# Fitting a nanobody to the side of a β-barrel

The outside of a β-barrel poses an awkward chemical problem. At this site, glycine and alanine leave flat stretches of strand exposed among lysines, aspartates and glutamates, so a binder has to cover a shallow surface while accommodating charges of both signs. The target is a THAP4-like heme-binding β-barrel domain-containing protein from land plants, possibly a single domain of it.

Target sequence: MMMNQETPSSSSSSSSSSSVHPSVLPISFLLGTWKGEGEGGFPTINSFKYGEQLTFSHSPGKPVIAYSQKTWKLASGEPMHAESGYWRPKPDGTIEVVIAQSTGLVEVQKGAYDAEKKVVKLQSEVVGNASKVKEITRTFEIVNGELSYVVQMATKMVTLQPHLKAILKKL

Starting nanobody: QVQLQESGGGLVQPGGSLRLSCAASGDISRFYNLGWYRQSPGKQRELVATINPLFDDGHVYSVKGRFTISRENAKNAWYLQMNSLKPEDTGVYYCHAYGRGSRRSWGQGTQVTVSS

Modelled complex:
């Protein structure tokens, strides 16, 4: 039996902002599909590069964004990792995000957004199914029309340090 | 757990100004949201202003243009500047913080009375 890995994403990058739930509207700059390249590393991990696609979609009238992500090796196209989750912005400028990684790691992320600067900042409340990872933070920002992110990670041995970063263009 | 203490309330004439202060017992720089709420007699507590410490400039929001929120991370404090006060601004003002562990903390409240 073949497992269906399709996310509930759509090509809704052309969706009208008028169909967007009021709670989602302030971060509607994320909606759509973004593709580009990232790089990663850590004091205990050699540097590496990867291709990445992120999809942010929503159902009209729902106060939630569906999020999916996949990565691949740049040279071969071989799949690396994937994750999916839900982003739930609030009217007071805070945001809640849950993420399930294909490795089995789970995150409960909390933070805030700035709709004018097009920035979302997240820090983990929970990092589950993890033997070494203690904390994950994530910052997403639109810079010159491109989606930029930085993921920081802390382990039992290493304080919070950059782990992943990427620049993605909207498809 | 963060403990919050308001100060700066009092009696003021219409058109006057007050500055409320909230002091926190711990570091506020990584809170998701800091704010001020008010409660008039017989009404529910309502949002007045918020500031988001995760952003360098604070990313402030205020329901009324006469009211401005600000913060001082070094003092673990934030403030509500209330100008051009009106009788309808009378009420108990509470500071509020939302931080790690999804914890919400409230101060005990400070009375603001606007009357001639």
């Amino acid at each position: 039996m073949m497992m269906n890995q399709e996310t509930p994403s759509s090509s809704s990058s052309s969706s009208s902002s008028s169909s967007v739930h009021p709670s989602v509207l302030p971060i509607s700059f994320l909606l759509g599909t973004w593709k580009g390249e990232g790089e990663g590393g850590f004091p205990t991990i050699n540097s590496f590069k990867y291709g990445e696609q992120l999809t942010f979609s929503h159902s009209p009238g729902k106060p939630v964004i569906a999020y999916s992500q996949k990565t691949w090796k740049l040279a071969s196209g071989e799949p690396m990792h994937a994750e999916s989750g839900y982003w739930r912005p609030k009217p007071d400028g805070t945001i809640e995000v849950v993420i399930a990684q294909s490795t089995g790691l789970v995150e409960v992320q909390k933070g805030a957004y700035d709709a004018e600067k097009k920035v979302v900042k997240l820090q983990s409340e929970v990092v589950g199914n993890a033997s070494k990872v203690k904390e994950i933070t994530r910052t997403f920002e639109i810079v010159n029309g491109e989606l930029s992110y930085v993921v920081q990670m802390a382990t039992k041995m290493v304080t919070l340090q950059p782990h992943l970063k990427a620049i993605l263009k909207k498809l | 757990q963060v403990q919050l203490q308001e100060s700066g309330g009092g009696l003021v004439q219409p058109g006057g100004s007050l500055r409320l202060s909230c002091a926190a017992s711990g570091d506020i720089s990584r809170f998701y949201n800091l704010g001020w709420y008010r409660q008039s007699p017989g009404k529910q507590r309502e949002l007045v202003a918020t500031i988001n410490p995760l952003f360098d400039d604070g990313h402030v929001y205020s329901v009324k243009g006469r009211f401005t929120i600000s913060r001082e991370n070094a003092k673990n404090a934030w403030y509500l500047q209330m100008n051009s006060l009106k009788p309808e601004d009378t009420g108990v003002y509470y500071c509020h913080a939302y931080g790690r562990g999804s914890r919400r903390s409230w101060g005990q409240g400070t009375q603001v009375t606007v009357s001639s």

Residues are numbered sequentially along each chain, without an antibody numbering scheme. All structures and binding effects described here are computed predictions, and none is an experimental result.

At the start, the nanobody's CDR2 lies against the target strands carrying G111 to D114 and V119 to K121, while CDR1 and CDR3 reach target residues including T94, K110 and E125. Each step mutates the parent sequence, meaning the best design so far, and is judged against it.

## Step 1: Y98->H

Y98, in the binder's CDR3, rests against target T94. With histidine there, the design ranks far worse. No reliable bound arrangement emerges, perhaps because the smaller, more polar ring covers T94 less well.

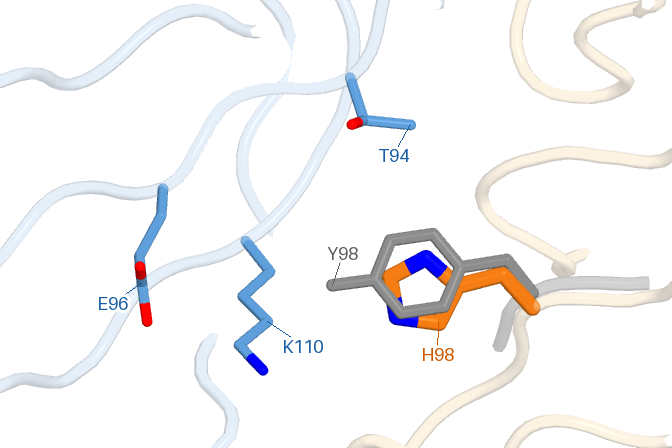
Y98->H beside target T94, E96 and K110, with the old side chain gray, the new one orange and target residues blue. Only one of the repeated predictions is pictured each time, with dashes for its possible hydrogen bonds; the discussion ignores those that don't recur across predictions.

## Step 2: F55->L and D57->T

In CDR2, F55 lies across target A112, Y113, D114, V119 and K121. Binder D57 forms a salt bridge with target K117 but also sits near the negative D114.

The predicted effect is positive, and this becomes the parent sequence. L55 covers the same patch, and T57 leans on K117. Binder L47, L54 and R100 gain contacts with target D92, Q123 and E125, respectively, while binder H59 lets go of D114. Relief of charge repulsion is a plausible contributor, but neither mutation can be credited alone.

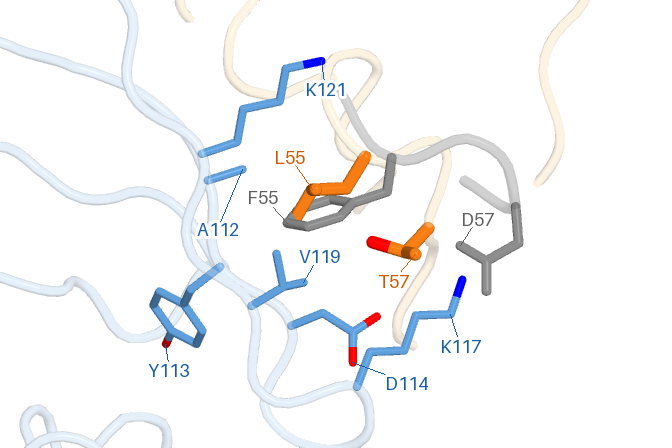
F55->L and D57->T with target A112, Y113, D114, K117, V119 and K121.

## Step 3: L54->N

L54 in CDR2 touches target G111 and Q123. Asparagine makes the modelled interaction much weaker, leaving no dependable complex. Leucine probably suits the flat surface over a glycine, where an amide would shed water with little compensation.

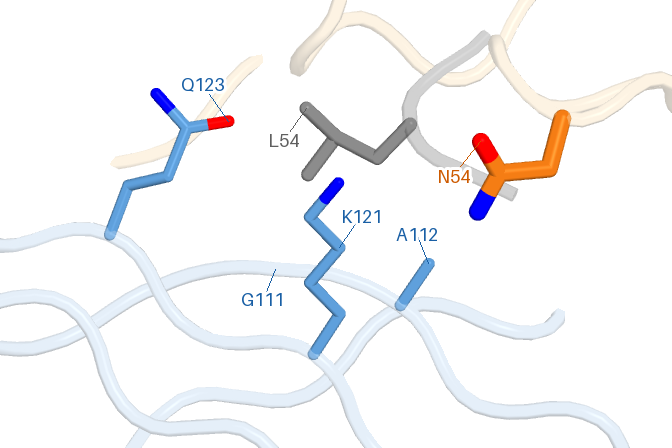
L54->N overlaid on the parent's pose, near target G111, A112, K121 and Q123.

## Step 4: Y98->H and R100->N

In this parent's CDR3, Y98 touches target T94 and hydrogen-bonds to E96, while R100 bonds to the backbone of target S124 and lies against E125. Predicted affinity falls sharply, and the binder's placement becomes uncertain. Y98->H was already damaging alone, so the part played by R100->N is unknown.

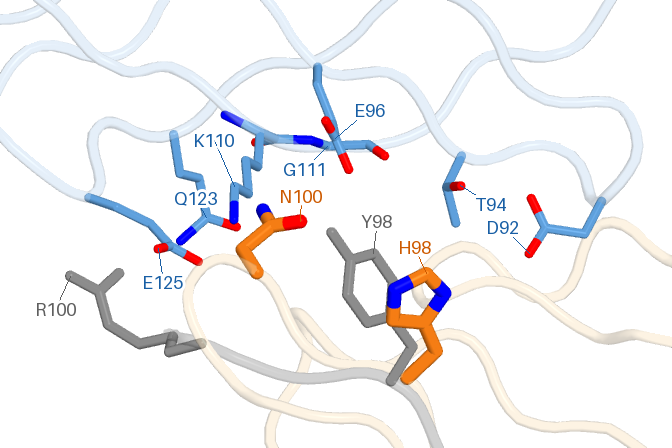
Y98->H and R100->N on the parent's pose, with target residues including T94, E96 and E125.

## Step 5: S102->N

S102 in CDR3 hydrogen-bonds to target K110. The asparagine variant ranks far worse and has no trustworthy binding geometry. Asparagine can also accept a hydrogen bond, so its size or shape may be the difficulty.

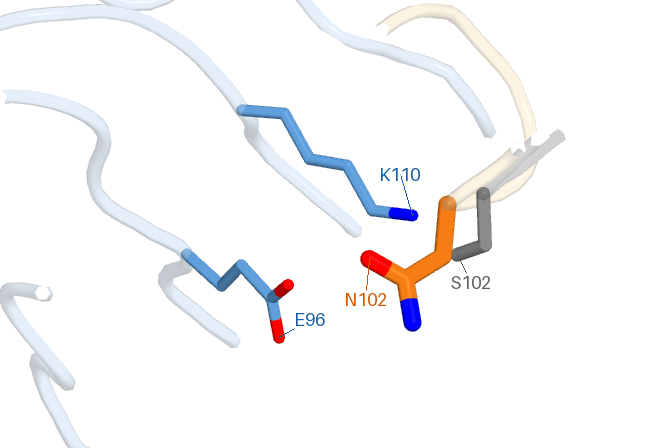
S102->N superimposed on the parent's pose, beside target E96 and K110.

## Step 6: L55->N and Y98->P

Binder L55 covers the target patch around A112 and V119, and binder Y98 engages T94 and E96. Replacing both has a strongly negative predicted effect, with no convincing complex. Asparagine removes a nonpolar surface, while proline removes the phenol and constrains the backbone. Either could be responsible.

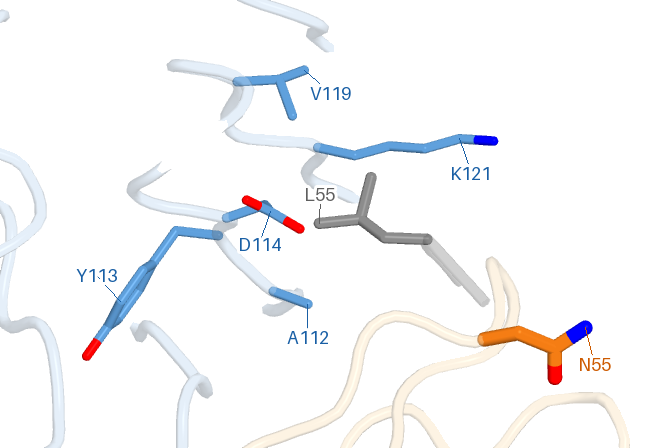
L55->N on the parent's pose, against target A112, Y113, D114, V119 and K121.

## Step 7: N52->V

N52 in CDR2 sits against target A112. With valine, predicted affinity falls steeply. V52 still touches A112, but binder L54 loses its contact with target G111. Valine branches right next to the backbone, which may nudge the loop out of position.

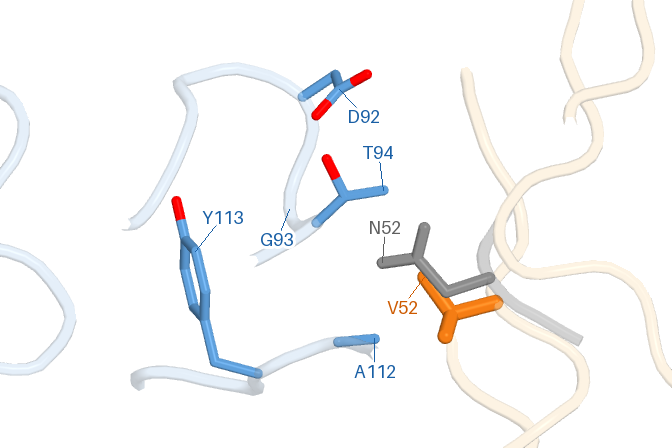
N52->V near target D92, G93, T94, A112 and Y113.

## Step 8: N33->I and N52->V

N33 in CDR1 touches target T94, and binder N52 touches A112. Together these mutations rank far worse than the parent sequence. I33 reaches target G93, T94 and A112, and V52 keeps A112, yet binder L54 again leaves G111. The added contacts do not rescue a design carrying V52.

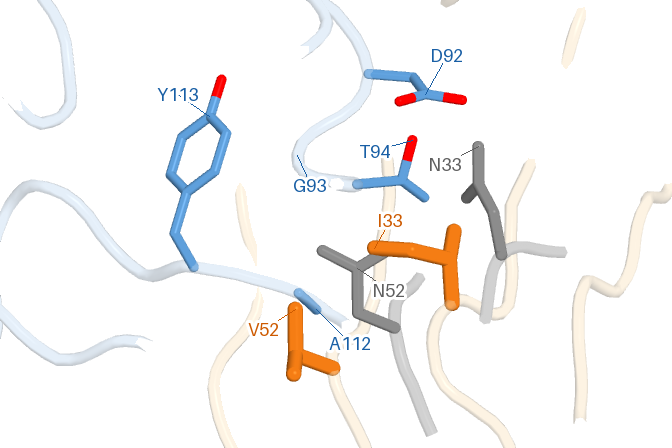
N33->I and N52->V with target D92, G93, T94, A112 and Y113.

## Step 9: G101->R

G101 in CDR3 uses its backbone to hydrogen-bond to target E125. The modelled interaction gets much weaker with arginine, and no clear binding mode remains. Although a positive charge near a glutamate looks attractive, the loop may need glycine's small size or backbone freedom.

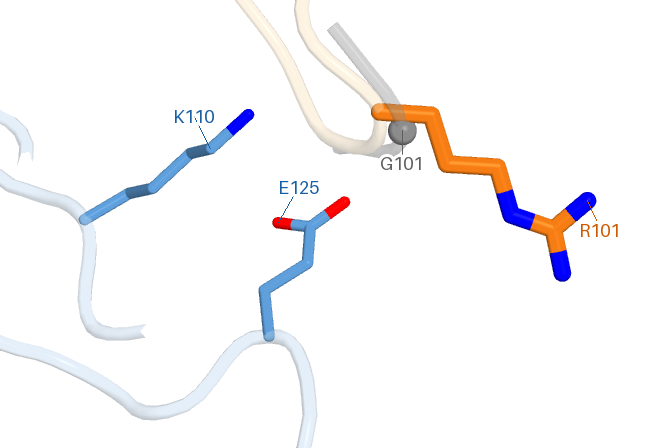
G101->R near target K110 and E125.

## Step 10: S102->V

Valine replaces binder S102, the hydrogen-bond partner of target K110. The predicted effect is strongly negative, and the binder cannot be placed with confidence. A branched hydrocarbon offers nothing to lysine's charged tip and may also crowd the loop.

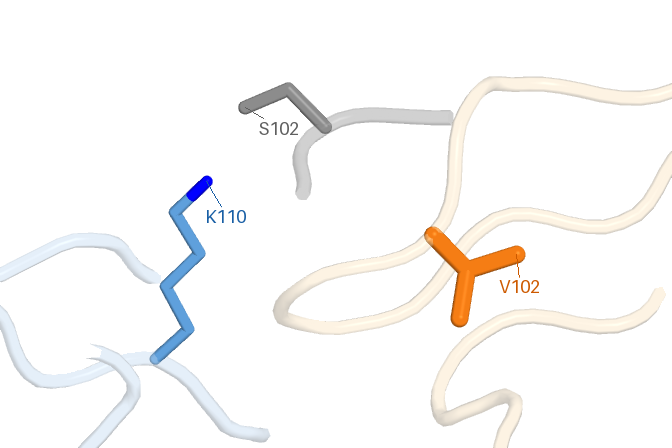
S102->V overlaid on the parent's pose, beside target K110.

## Step 11: T57->V

T57 in CDR2 leans on target K117, and valine swaps its hydroxyl for a methyl group. Predicted affinity is essentially unchanged, so the parent keeps threonine. V57 touches target D114 instead, and binder Y32 loses contact with G111. The hydroxyl appears dispensable.

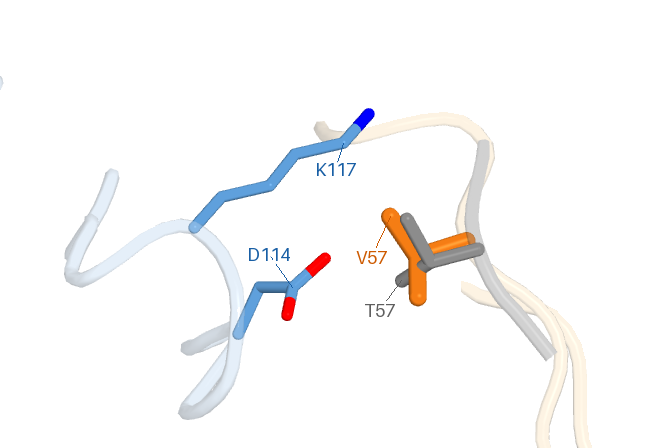
T57->V with target D114 and K117.

## Step 12: L55->G

Binder L55 spans target A112, Y113, D114, V119 and K121. Cut back to glycine, the design ranks far worse and yields no reliable complex. Removing the side chain probably uncovers this patch and loosens CDR2.

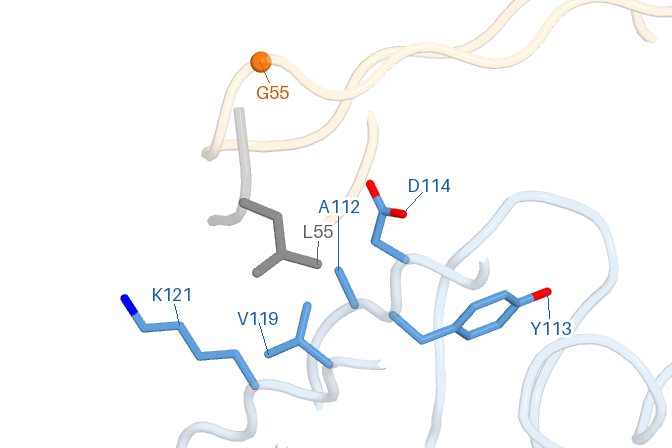
L55->G on the parent's pose, over target A112, Y113, D114, V119 and K121.

## Step 13: L55->R

The same leucine, whose target neighbours include D114 and K121, now becomes arginine. A large fall in predicted affinity follows, with the bound geometry unresolved. Arginine could pair with D114 but would also face K121. Taken with the glycine result, this suggests that the patch favors nonpolar bulk.

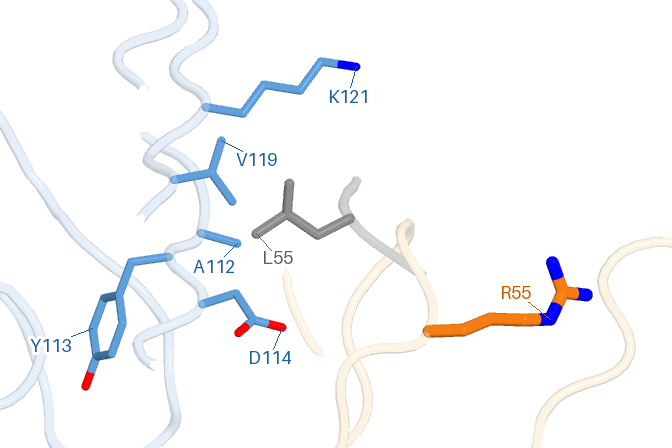
L55->R on the parent's pose, facing target A112, Y113, D114, V119 and K121.

## Step 14: N33->A

N33 in CDR1 lies against target T94. Predicted affinity rises with alanine, and the mutation joins the parent sequence. A33 only grazes T94, so new contacts do not explain the gain. Removing a crowded or poorly satisfied amide is one possible reason.

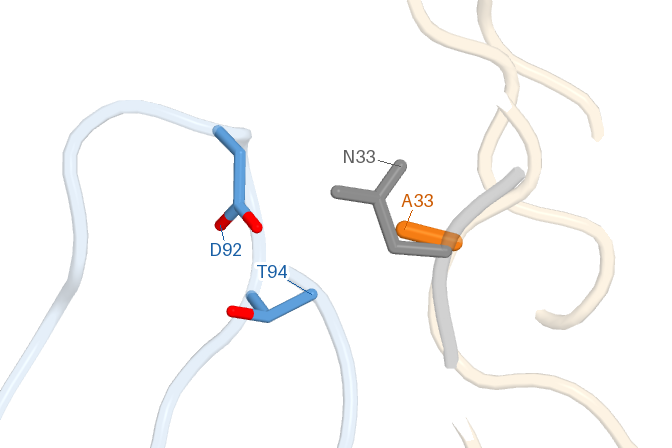
N33->A beside target D92 and T94.

## Step 15: S102->D

Binder S102, still bonded to target K110, becomes a negatively charged aspartate. The design ranks about the same, and serine stays. The hydrogen bond is gone and D102 sits near the like-charged target E96, while binder N52 gains contact with G93. General attraction to K110 might offset the costs, but the contacts do not explain why aspartate is tolerated and asparagine is not.

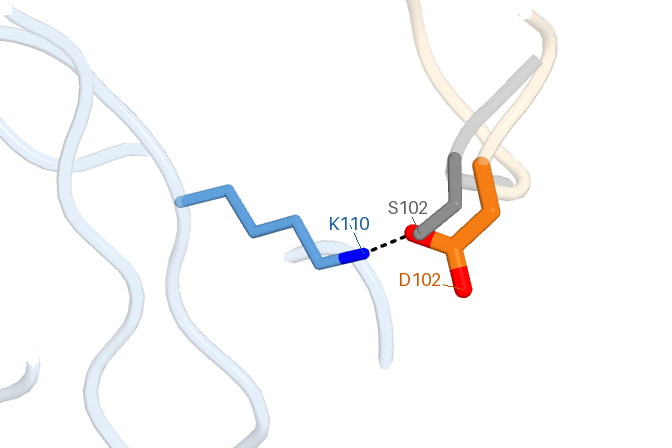
S102->D beside target K110.

## Step 16: A33->G and G101->I

Binder A33 brushes target T94, and the backbone of binder G101 bonds to E125. The double mutation makes the modelled interaction far weaker, with no credible docked arrangement. This fits a need for glycine at 101, although extra flexibility in CDR1 could also contribute.

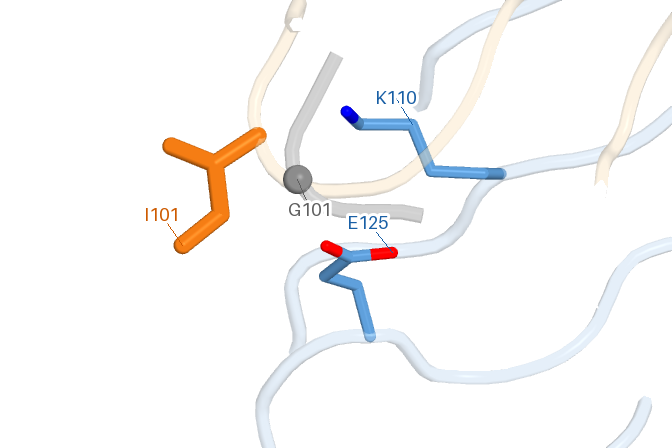
G101->I near target K110 and E125.

## Step 17: L54->Q and R100->H

Binder L54 covers target G111 and Q123, while binder R100 now lies against E125 and bonds to its backbone. This pair ranks far worse, and its position on the target is uncertain. An amide at 54 recalls the asparagine result, but the loss of arginine's long reach may matter too.

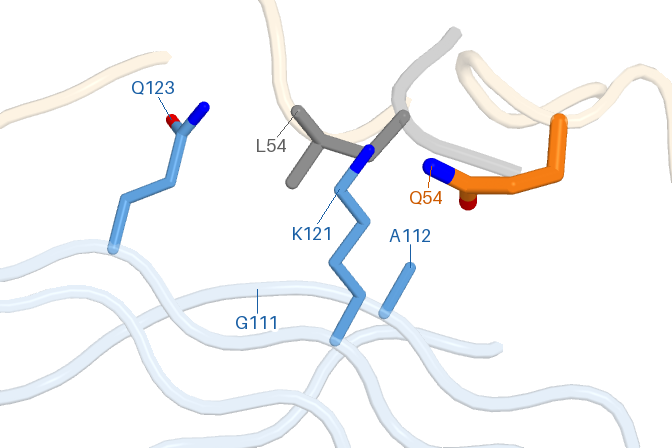
L54->Q superimposed on the parent's pose, near target G111, A112, K121 and Q123.

## Step 18: N52->L

Leucine replaces N52, the CDR2 residue resting on target A112. The modelled interaction gets stronger, and the mutation is kept. L52 touches both G93 and A112, and binder L54 gains contact with K121, although binder Y61 loses a hydrogen bond to the backbone of target P91. Leucine branches farther from the backbone than valine and may bridge the strands without disturbing the loop, though valine was tested in an earlier parent.

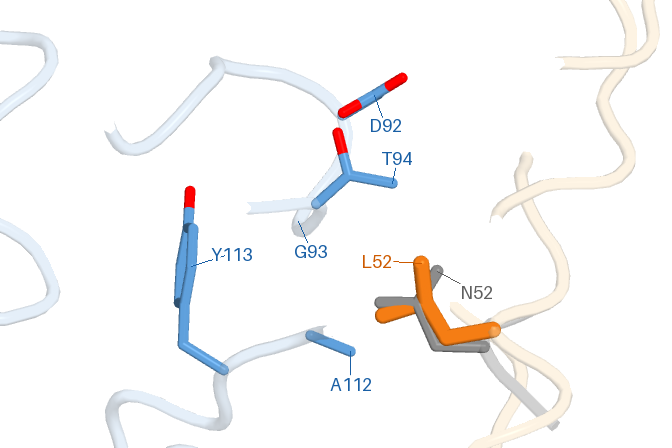
N52->L with target D92, G93, T94, A112 and Y113.

## The design with N33->A, N52->L, F55->L and D57->T

The best design carries these four mutations. It ranks far better than the starting nanobody, and its interface is predicted with confidence.

Final sequence: QVQLQESGGGLVQPGGSLRLSCAASGDISRFYALGWYRQSPGKQRELVATILPLLDTGHVYSVKGRFTISRENAKNAWYLQMNSLKPEDTGVYYCHAYGRGSRRSWGQGTQVTVSS

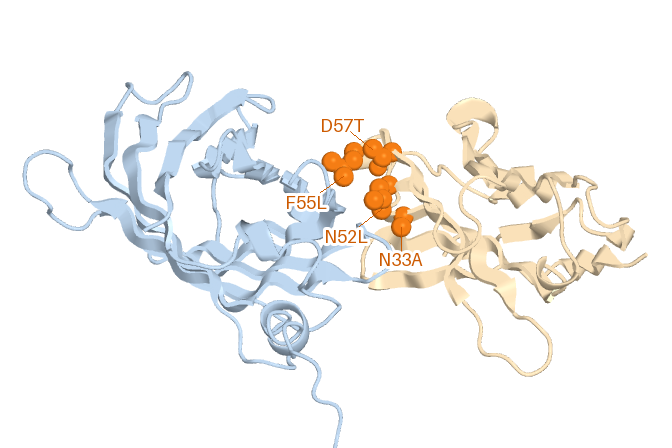
The whole final complex, with the target pale blue, the binder pale orange and side chains that differ from the start as orange spheres.

## What this target wants from a binder

The predictions favor a nonpolar CDR2 face laid across the strands. Binder L52 covers target G93 and A112, L54 covers G111 and K121 to Q123, and L55 covers A112 to D114 and K121. Shape seems to count as well as hydrophobicity, since valine fares poorly at 52. Designs with amides at 54 or 55, or with glycine or arginine at 55, are strongly disfavored. Nearby, alanine is preferred to asparagine at binder position 33, and neutral threonine and valine serve about equally at 57.

The other side of the modelled interface is more polar. Binder Y98 touches target T94 and bonds to E96, binder Y32, R100 and G101 all bond to E125, and binder S102 bonds to K110. Y32 and R100 are never tested alone, so their importance rests on contacts only. Here the predictions favor keeping tyrosine at 98, glycine at 101 and serine or aspartate at 102, while avoiding histidine at 98, bulk at 101, and asparagine or valine at 102.